Fitting a helical minibinder to a Methanoregula glyoxalase-family protein

A surface that mixes oily side chains, charged groups and exposed backbone poses a chemical problem: a binder must cover the nonpolar parts without leaving polar groups stranded away from water. This site, on a glyoxalase/bleomycin resistance protein/dioxygenase from Methanoregula, offered such a mixture, with methionines and aromatic residues on its strands and prolines and charges in its loops. All structures and binding outcomes here were estimated by computation, and none was measured.

Target sequence: MPNLTHFMIPADDVDRAKRFYAALLNWKIDPVVPSRDPGGIAAMQYHEITTGPVEPGALNTGGLYKRHQKEPILSFVRVEDIEGVVSKVEMLGGKIMMPVSEIPGVGLTAMILDTEGNLIGIWTPIE

Starting binder, 84 residues in three helices: SIMFRVVLWAFGVLVKQFEALNDDKDEIEKLIKELKKFIKLAKKVKKEVEDEDDKNEEVIKILKEMLKTSKKMLKELKELKKSN

Backbone model:
């Protein structure tokens, strides 16, 4: 039974969202800063969210980033057999938006719409 | 682009791996391979965004910067591999 294992929160004002979640929930939100380009635009584009303690079944990590369209929060489900899972999506009334693709650093990833039109990420790590 | 959010996540992961890297030869080689794949992916996504009817110039600029930083990291890893 797969779990949610990653999420991405878009924000129109990243600093405002960062302060909100830190104050309300004590979340740790740190920019991922490459030492080779610490002041560059890329350094400001992704913030890592660390939530509660690492526990079995807990969703501890996510991302905060600048919204570029009107996209909502995006959740990712980690699965063992991504090809098998994705092959059932259309039969169950969903839609494949991004087919299974290798995403370096992350693994095999797909994007689907459920029956209600919500975008969901599906992924598995590559060992 | 739907791919952009996944590219952002991937970039974040690879940057963290680069910043935490030690002199482990196998880890250096693994990261070199992943960065090469990332550079190919980011170039492809950048072209897809550029070809969209309602192309997002801010996203294109961000992808350019991620590519620049990734190429710098790759160059440094290759030098580190050479001296080990």

A script chose the swaps, all of them in the binder. Each trial was made from, and compared with, the best design up to that point, called the parent sequence.

1. The binder with phenylalanine 18 to histidine and glutamate 76 to lysine was predicted to be a far weaker hit than the parent sequence. Phe18 in helix 1 and Glu76 in helix 3 had both rested against the target's Arg36, the glutamate forming a salt bridge. The variant could not be placed reliably, so its contacts were unknown. Lysine beside arginine may have been repulsive, but the histidine could also have contributed.

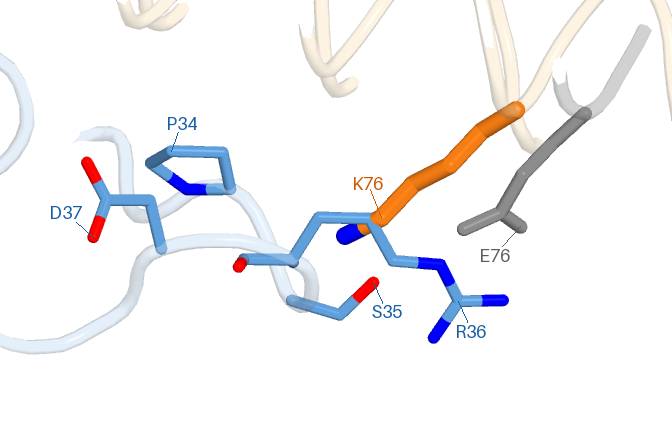
Glutamate 76 to lysine, overlaid on the parent pose near target Arg36 and Asp37, with the old side chain gray, the new one orange and target residues blue. In every panel, a dashed line is a polar contact in that particular model; the description keeps to bonds found in a majority of the models.

2. For the variant with isoleucine 2 to threonine and leucine 14 to valine, the model said that it bound the target worse. Ile2, just ahead of helix 1, had touched the target's Met97 and Met111, whereas threonine kept only Met111. Leu14 had lain against target Gly105, while the shorter valine merely grazed Pro104. Both swaps trimmed nonpolar surface, a plausible cause of the decline.

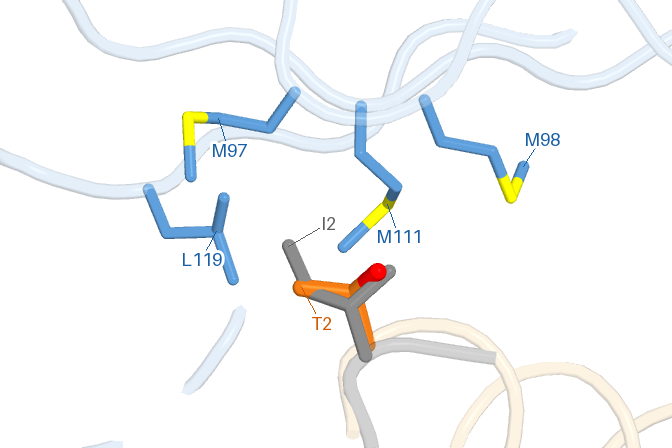
Isoleucine 2 to threonine, with target Met97, Met98, Met111 and Leu119.

3. Swapping arginine 5 to tyrosine and glutamate 58 to threonine made the binder bind no differently in the prediction. Arg5 had lain among the target's Met8, Tyr65, Glu71 and Leu74. Tyrosine lost Met8, but reached His68 and Leu119 and hydrogen-bonded to Glu71. In helix 3, Thr58 gave up the glutamate's hydrogen bond to target His68 and touched Lys66 instead. Gains and losses may have cancelled.

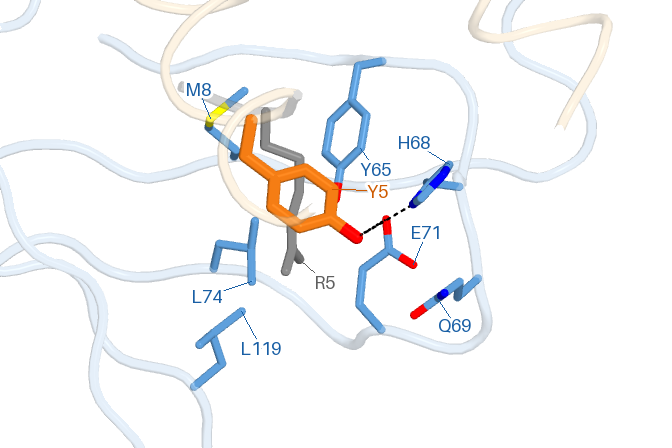
Arginine 5 to tyrosine, with target Met8, Tyr65, His68, Glu71, Leu74 and Leu119.

4. Following glutamate 34 to arginine and phenylalanine 38 to aspartate, predicted binding was sharply reduced. These helix 2 residues had faced one target loop, Glu34 hydrogen-bonding to the Gly105 backbone and Phe38 covering Pro104. No dependable model of the complex emerged. Aspartate is a poor cover for a proline ring and may also have disturbed the binder's fold, though its effect was not separated from the arginine's.

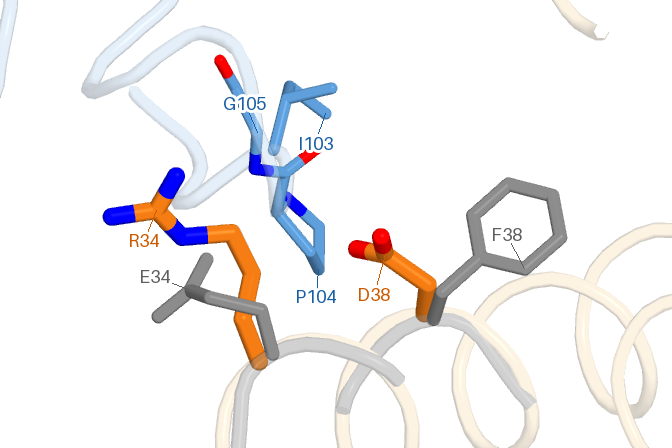
Glutamate 34 to arginine and phenylalanine 38 to aspartate, overlaid on the parent pose beside target Ile103, Pro104 and Gly105.

5. With glycine 12 to serine and phenylalanine 18 to methionine, the binder was a comparable hit to the parent sequence in the calculation. Ser12 in helix 1 met the target's Val32 and Tyr46, which glycine had only brushed. Met18 kept the contact with target Arg36, suggesting that a flexible nonpolar chain could stand in for the ring.

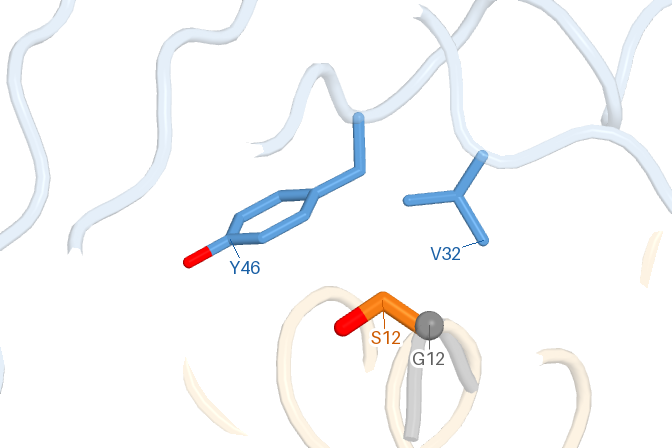
Glycine 12 to serine, with target Val32 and Tyr46.

6. The variant carrying lysine 61 to glutamate and glutamate 65 to leucine was expected to bind about the same. Both original helix 3 residues had touched the target's Ile41, and Glu65 had also met Ala42. Afterwards Glu61 had no consistent partner and Leu65 hardly reached Ile41, so these contacts probably contributed little.

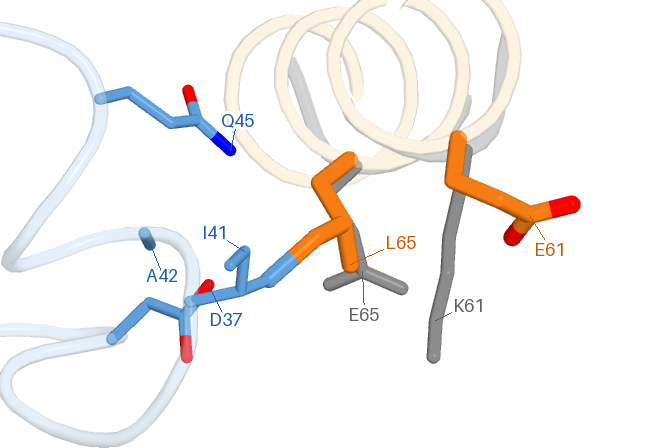
Lysine 61 to glutamate and glutamate 65 to leucine, near target Ile41 and Ala42.

7. Changing methionine 66 to glutamate and glutamate 76 to leucine made the modelled binding far worse. Met66 had only skimmed the target's Ala42, while Glu76 had paired with Arg36. The variant had no trustworthy placement on the target. Leucine could not form that salt bridge, but a new charge at position 66 might equally have unsettled the binder's helices.

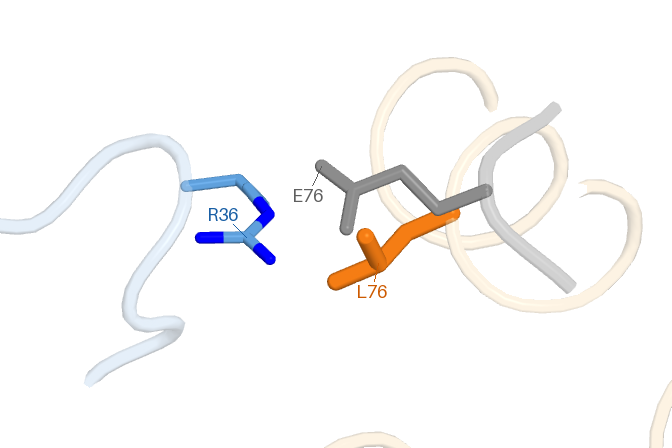
Glutamate 76 to leucine, overlaid on the parent pose beside target Arg36.

8. After alanine 10 to phenylalanine and phenylalanine 18 to tyrosine, computed binding fell steeply. Ala10 had sat lightly against the target's Ile103, Pro104 and Val106, and the new ring pressed on Ile103, Pro104 and Gly105. Meanwhile, binder Leu14 lost Gly105 and binder Phe38 lost Pro104. Tyr18 still met target Arg36. The bulk at position 10 may have displaced its neighbors from the loop, although the tyrosine could not be cleared of blame.

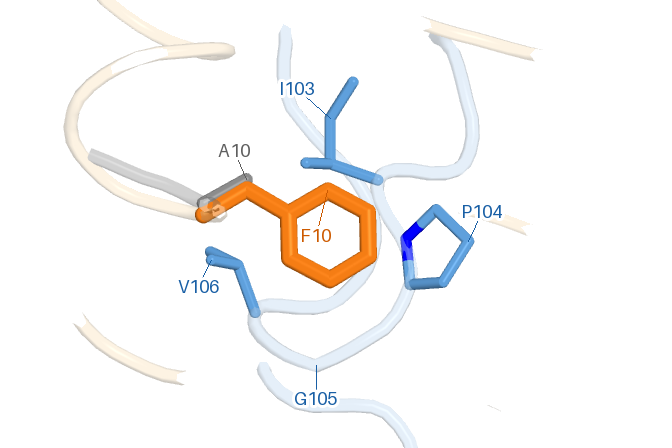
Alanine 10 to phenylalanine, with target Ile103, Pro104, Gly105 and Val106.

9. The binder with lysine 61 to tryptophan and isoleucine 62 to tyrosine was a predicted hit on a par with the parent sequence. Trp61 exchanged the target's Ile41 for Ala43 and Met44. Tyr62 left target Gln45 for Met44 and His68, hydrogen-bonding to the Met44 backbone. The new contacts did not explain why nothing was gained.

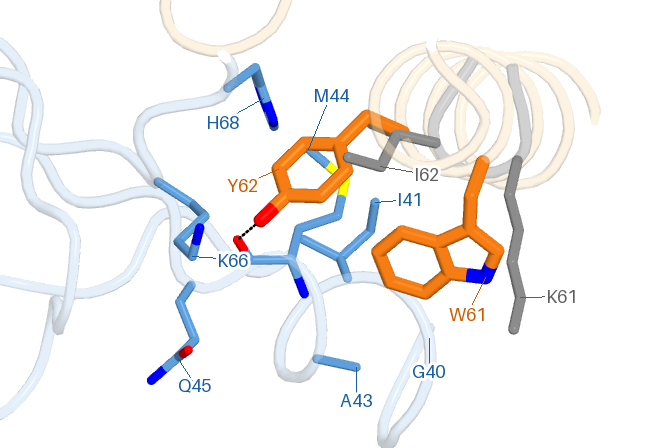
Lysine 61 to tryptophan and isoleucine 62 to tyrosine, with target Ile41, Ala43, Met44, Gln45 and His68.

10. As for glutamate 58 to arginine with glutamate 65 to aspartate, the variant bound about as well in the model. Arg58 lost the hydrogen bond to the target's His68 and made only glancing contacts, while Asp65 retained Ile41 and Ala42. As in trial 3, that hydrogen bond appeared dispensable.

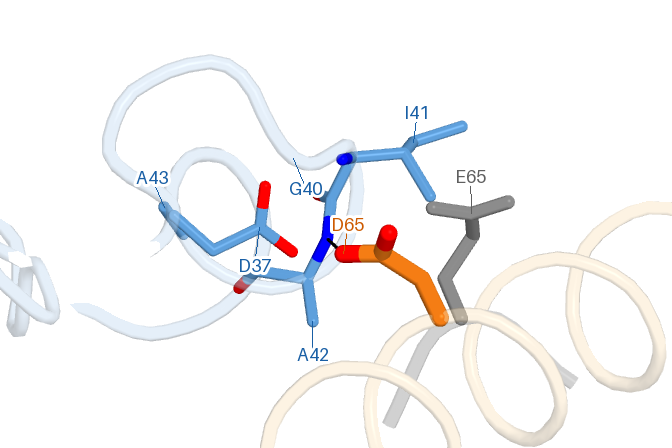
Glutamate 65 to aspartate, with target Asp37, Ile41 and Ala42.

11. Swapping glutamate 34 to tyrosine and lysine 61 to glutamine made no real difference to expected binding. Tyr34 lay against the target's Pro104 and Gly105, giving up a backbone hydrogen bond but removing a negative charge near target Glu102. Gln61 found no lasting partner. Glu34 thus seemed replaceable, which cast more suspicion on the aspartate in trial 4 without proving it responsible.

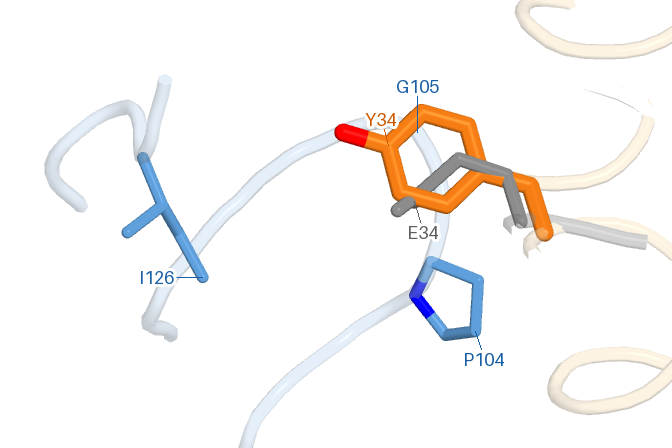
Glutamate 34 to tyrosine, with target Pro104, Gly105 and Ile126.

12. Following asparagine 56 to serine and isoleucine 62 to leucine, predicted binding was essentially unaltered. In the loop before helix 3, Asn56 had faintly touched the target's His68, and serine made no regular contact. Leu62 shifted from target Gln45 to Met44 and His68, apparently an even trade.

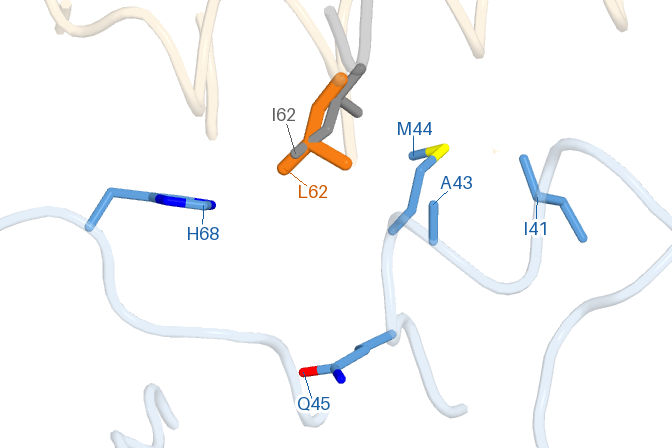
Isoleucine 62 to leucine, with target Met44, Gln45 and His68.

13. The binder with tryptophan 9 to arginine and alanine 10 to serine was predicted to be a stronger hit, and it became the parent sequence. Trp9 had nestled against the target's His6, Phe76, Val106 and Trp123. Arginine, whose long stem can lie along nonpolar groups, lost Trp123 but added Met8. Ser10 hydrogen-bonded to the backbone of target Pro104, and binder Leu14 gained contact with that proline. A small hydroxyl plausibly suited the spot where phenylalanine had fared badly, though either swap might have produced the gain.

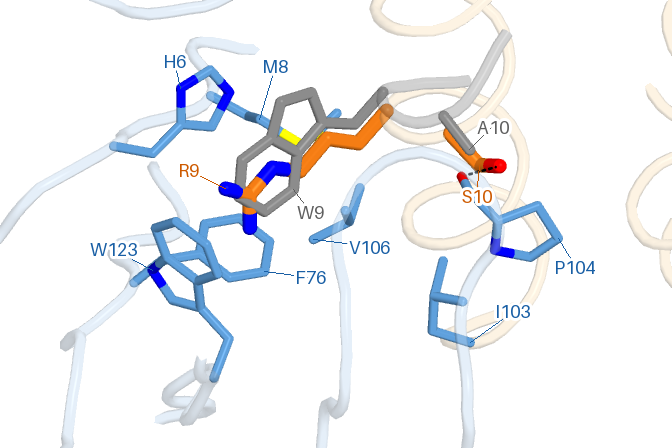
Tryptophan 9 to arginine and alanine 10 to serine, with target His6, Met8, Phe76, Pro104, Val106 and Trp123.

14. The variant with valine 59 to methionine and isoleucine 62 to histidine was computed to bind about the same as its new parent. Met59 touched the target's His68, as valine had. His62 left target Gln45, met Lys66, and hydrogen-bonded to His68 and the Ala43 backbone. Such bonds replace bonds to water, which may be why they brought no net benefit.

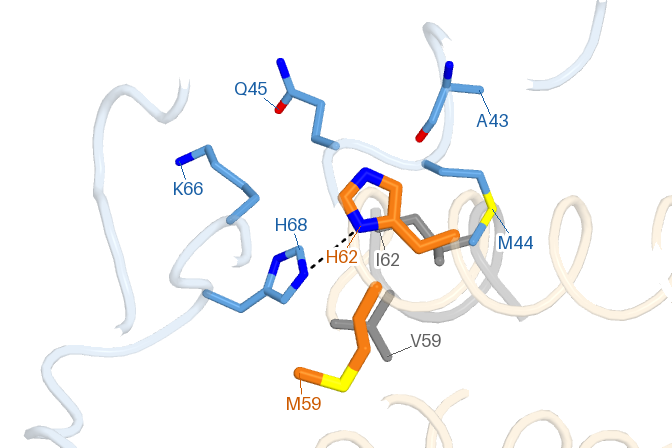
Valine 59 to methionine and isoleucine 62 to histidine, with target Ala43, Gln45, Lys66 and His68.

15. Changing arginine 5 to proline and glutamate 19 to asparagine made the binder bind better in the prediction, and both swaps joined Arg9 and Ser10 in the parent sequence. Pro5 kept the target's Tyr65 and Leu74 and traded Glu71 for Met8. Proline is often tolerated in a helix's first turn, and here it offered a compact nonpolar surface. Asn19 preserved the hydrogen bonds to target Ser35 and added one to the Val33 backbone, as an amide can and a carboxylate generally cannot by donation. Either could have helped. Binder Glu76 lost its salt bridge to target Arg36, so that pairing was apparently not essential.

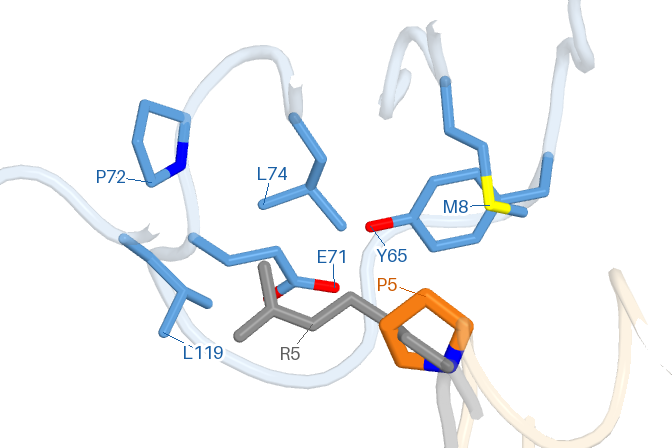
Arginine 5 to proline, with target Met8, Tyr65, Glu71 and Leu74.

16. Following leucine 8 to phenylalanine and glutamate 76 to aspartate, modelled binding was reduced. Phe8 still touched the target's Tyr46 and Tyr65, but the backbone hydrogen bond from position 8 to Tyr46 disappeared. Binder Ser1, Val6 and Arg9 also lost contacts, hinting that the ring had nudged helix 1. Asp76 remained near the like charge of target Asp37, as glutamate had in this parent, and its share of the loss was unclear.

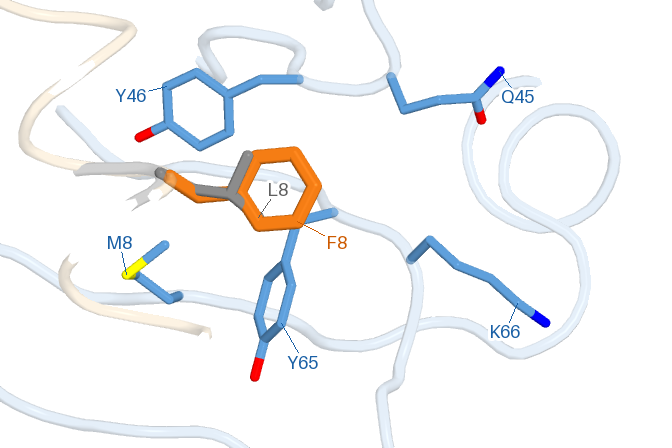
Leucine 8 to phenylalanine, with target Met8, Tyr46 and Tyr65.

17. With glutamate 58 to aspartate and methionine 73 to tyrosine, the binder was a weaker predicted hit than the parent sequence. Glu58 by now formed a salt bridge with the target's Lys66 and a hydrogen bond to Gln45, and aspartate kept the bridge but lost the hydrogen bond. Tyr73 touched target Pro34, as methionine had. Farther away, binder Ile2 and Val6 lost target Met111. Since position 58 had tolerated larger changes earlier, the tyrosine was a reasonable suspect, but the contacts did not settle it.

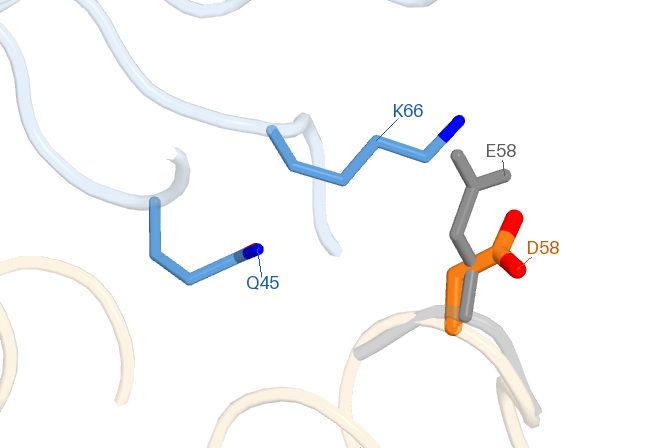
Glutamate 58 to aspartate, with target Gln45 and Lys66.

18. For glutamate 65 to leucine with threonine 69 to serine, the calculation indicated about the same binding. Leu65 added the target's Ala43 to an existing contact with Met44. Ser69 gave up target Pro34 and Met44 for a hydrogen bond to Asp37, and binder Glu76 regained its salt bridge with Arg36. This stretch of helix 3 seemed able to exchange nonpolar and polar contacts at little cost.

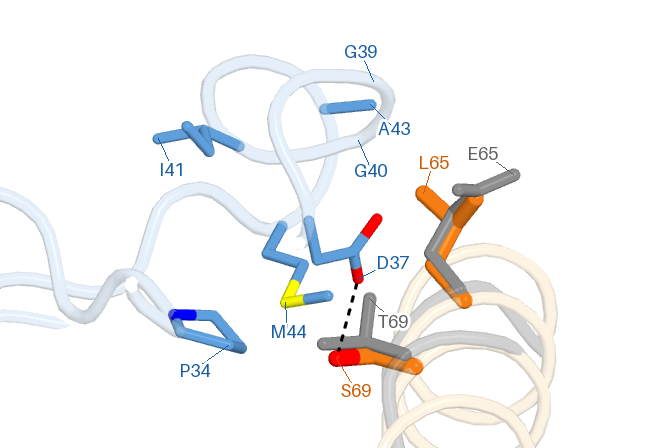
Glutamate 65 to leucine and threonine 69 to serine, with target Pro34, Asp37, Ala43 and Met44.

19. Swapping isoleucine 2 to proline and arginine 9 to tryptophan left the binder binding no differently in the model. Pro2 kept the target's Met97 and Met111 but lost Met98. Trp9 met the same target residues that arginine did in this parent: His6, Met8, Phe76, Val106 and Trp123. Restoring tryptophan at no apparent cost suggested that Ser10 had mattered more in trial 13, although the proline complicated the comparison.

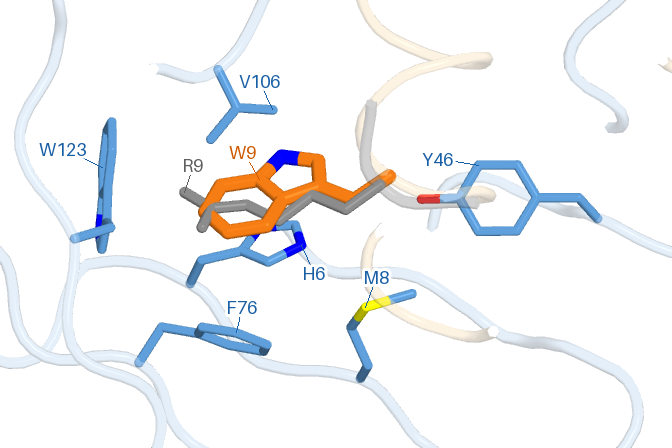
Arginine 9 to tryptophan, with target His6, Met8, Phe76, Val106 and Trp123.

The best design overall came from trial 15. It carried arginine 5 to proline, tryptophan 9 to arginine, alanine 10 to serine and glutamate 19 to asparagine. It was predicted to bind far better than the starting binder, and its interface was modelled with confidence.

Final binder: SIMFPVVLRSFGVLVKQFNALNDDKDEIEKLIKELKKFIKLAKKVKKEVEDEDDKNEEVIKILKEMLKTSKKMLKELKELKKSN

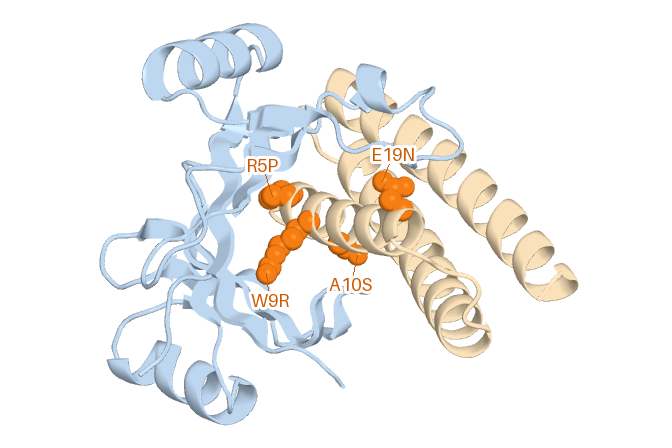
The whole final complex, with the target pale blue, the binder pale orange and the side chains that differ from the start as orange spheres.

For this target, the predictions favored an interface carried by helix 1. That meant nonpolar residues at binder positions 2, 3 and 6 against the target's methionine patch, proline at 5 beside target Tyr65 and Leu74, and leucine at 8 beside Tyr46. Position 9 took a large side chain, arginine or tryptophan, across target His6, Phe76 and Trp123. The favored designs also offered hydrogen bonds to exposed target backbone, from a small serine at 10 to Pro104 and from asparagine at 19 to Val33 and Ser35. They kept binder Leu14 and Phe38 over target Pro104, and phenylalanine or methionine at 18 against Arg36. Binder positions 61, 62 and 65 accepted varied chemistry without a predicted gain.

Because swaps came in pairs, the warnings were tentative. The predictions argued against aromatic bulk at binder positions 8, 10 and 73, trimming positions 2 and 14 together, and placing acids at 38 or 66. They also favored keeping Glu76, since every variant that replaced it fared worse, even though its salt bridge was not always present.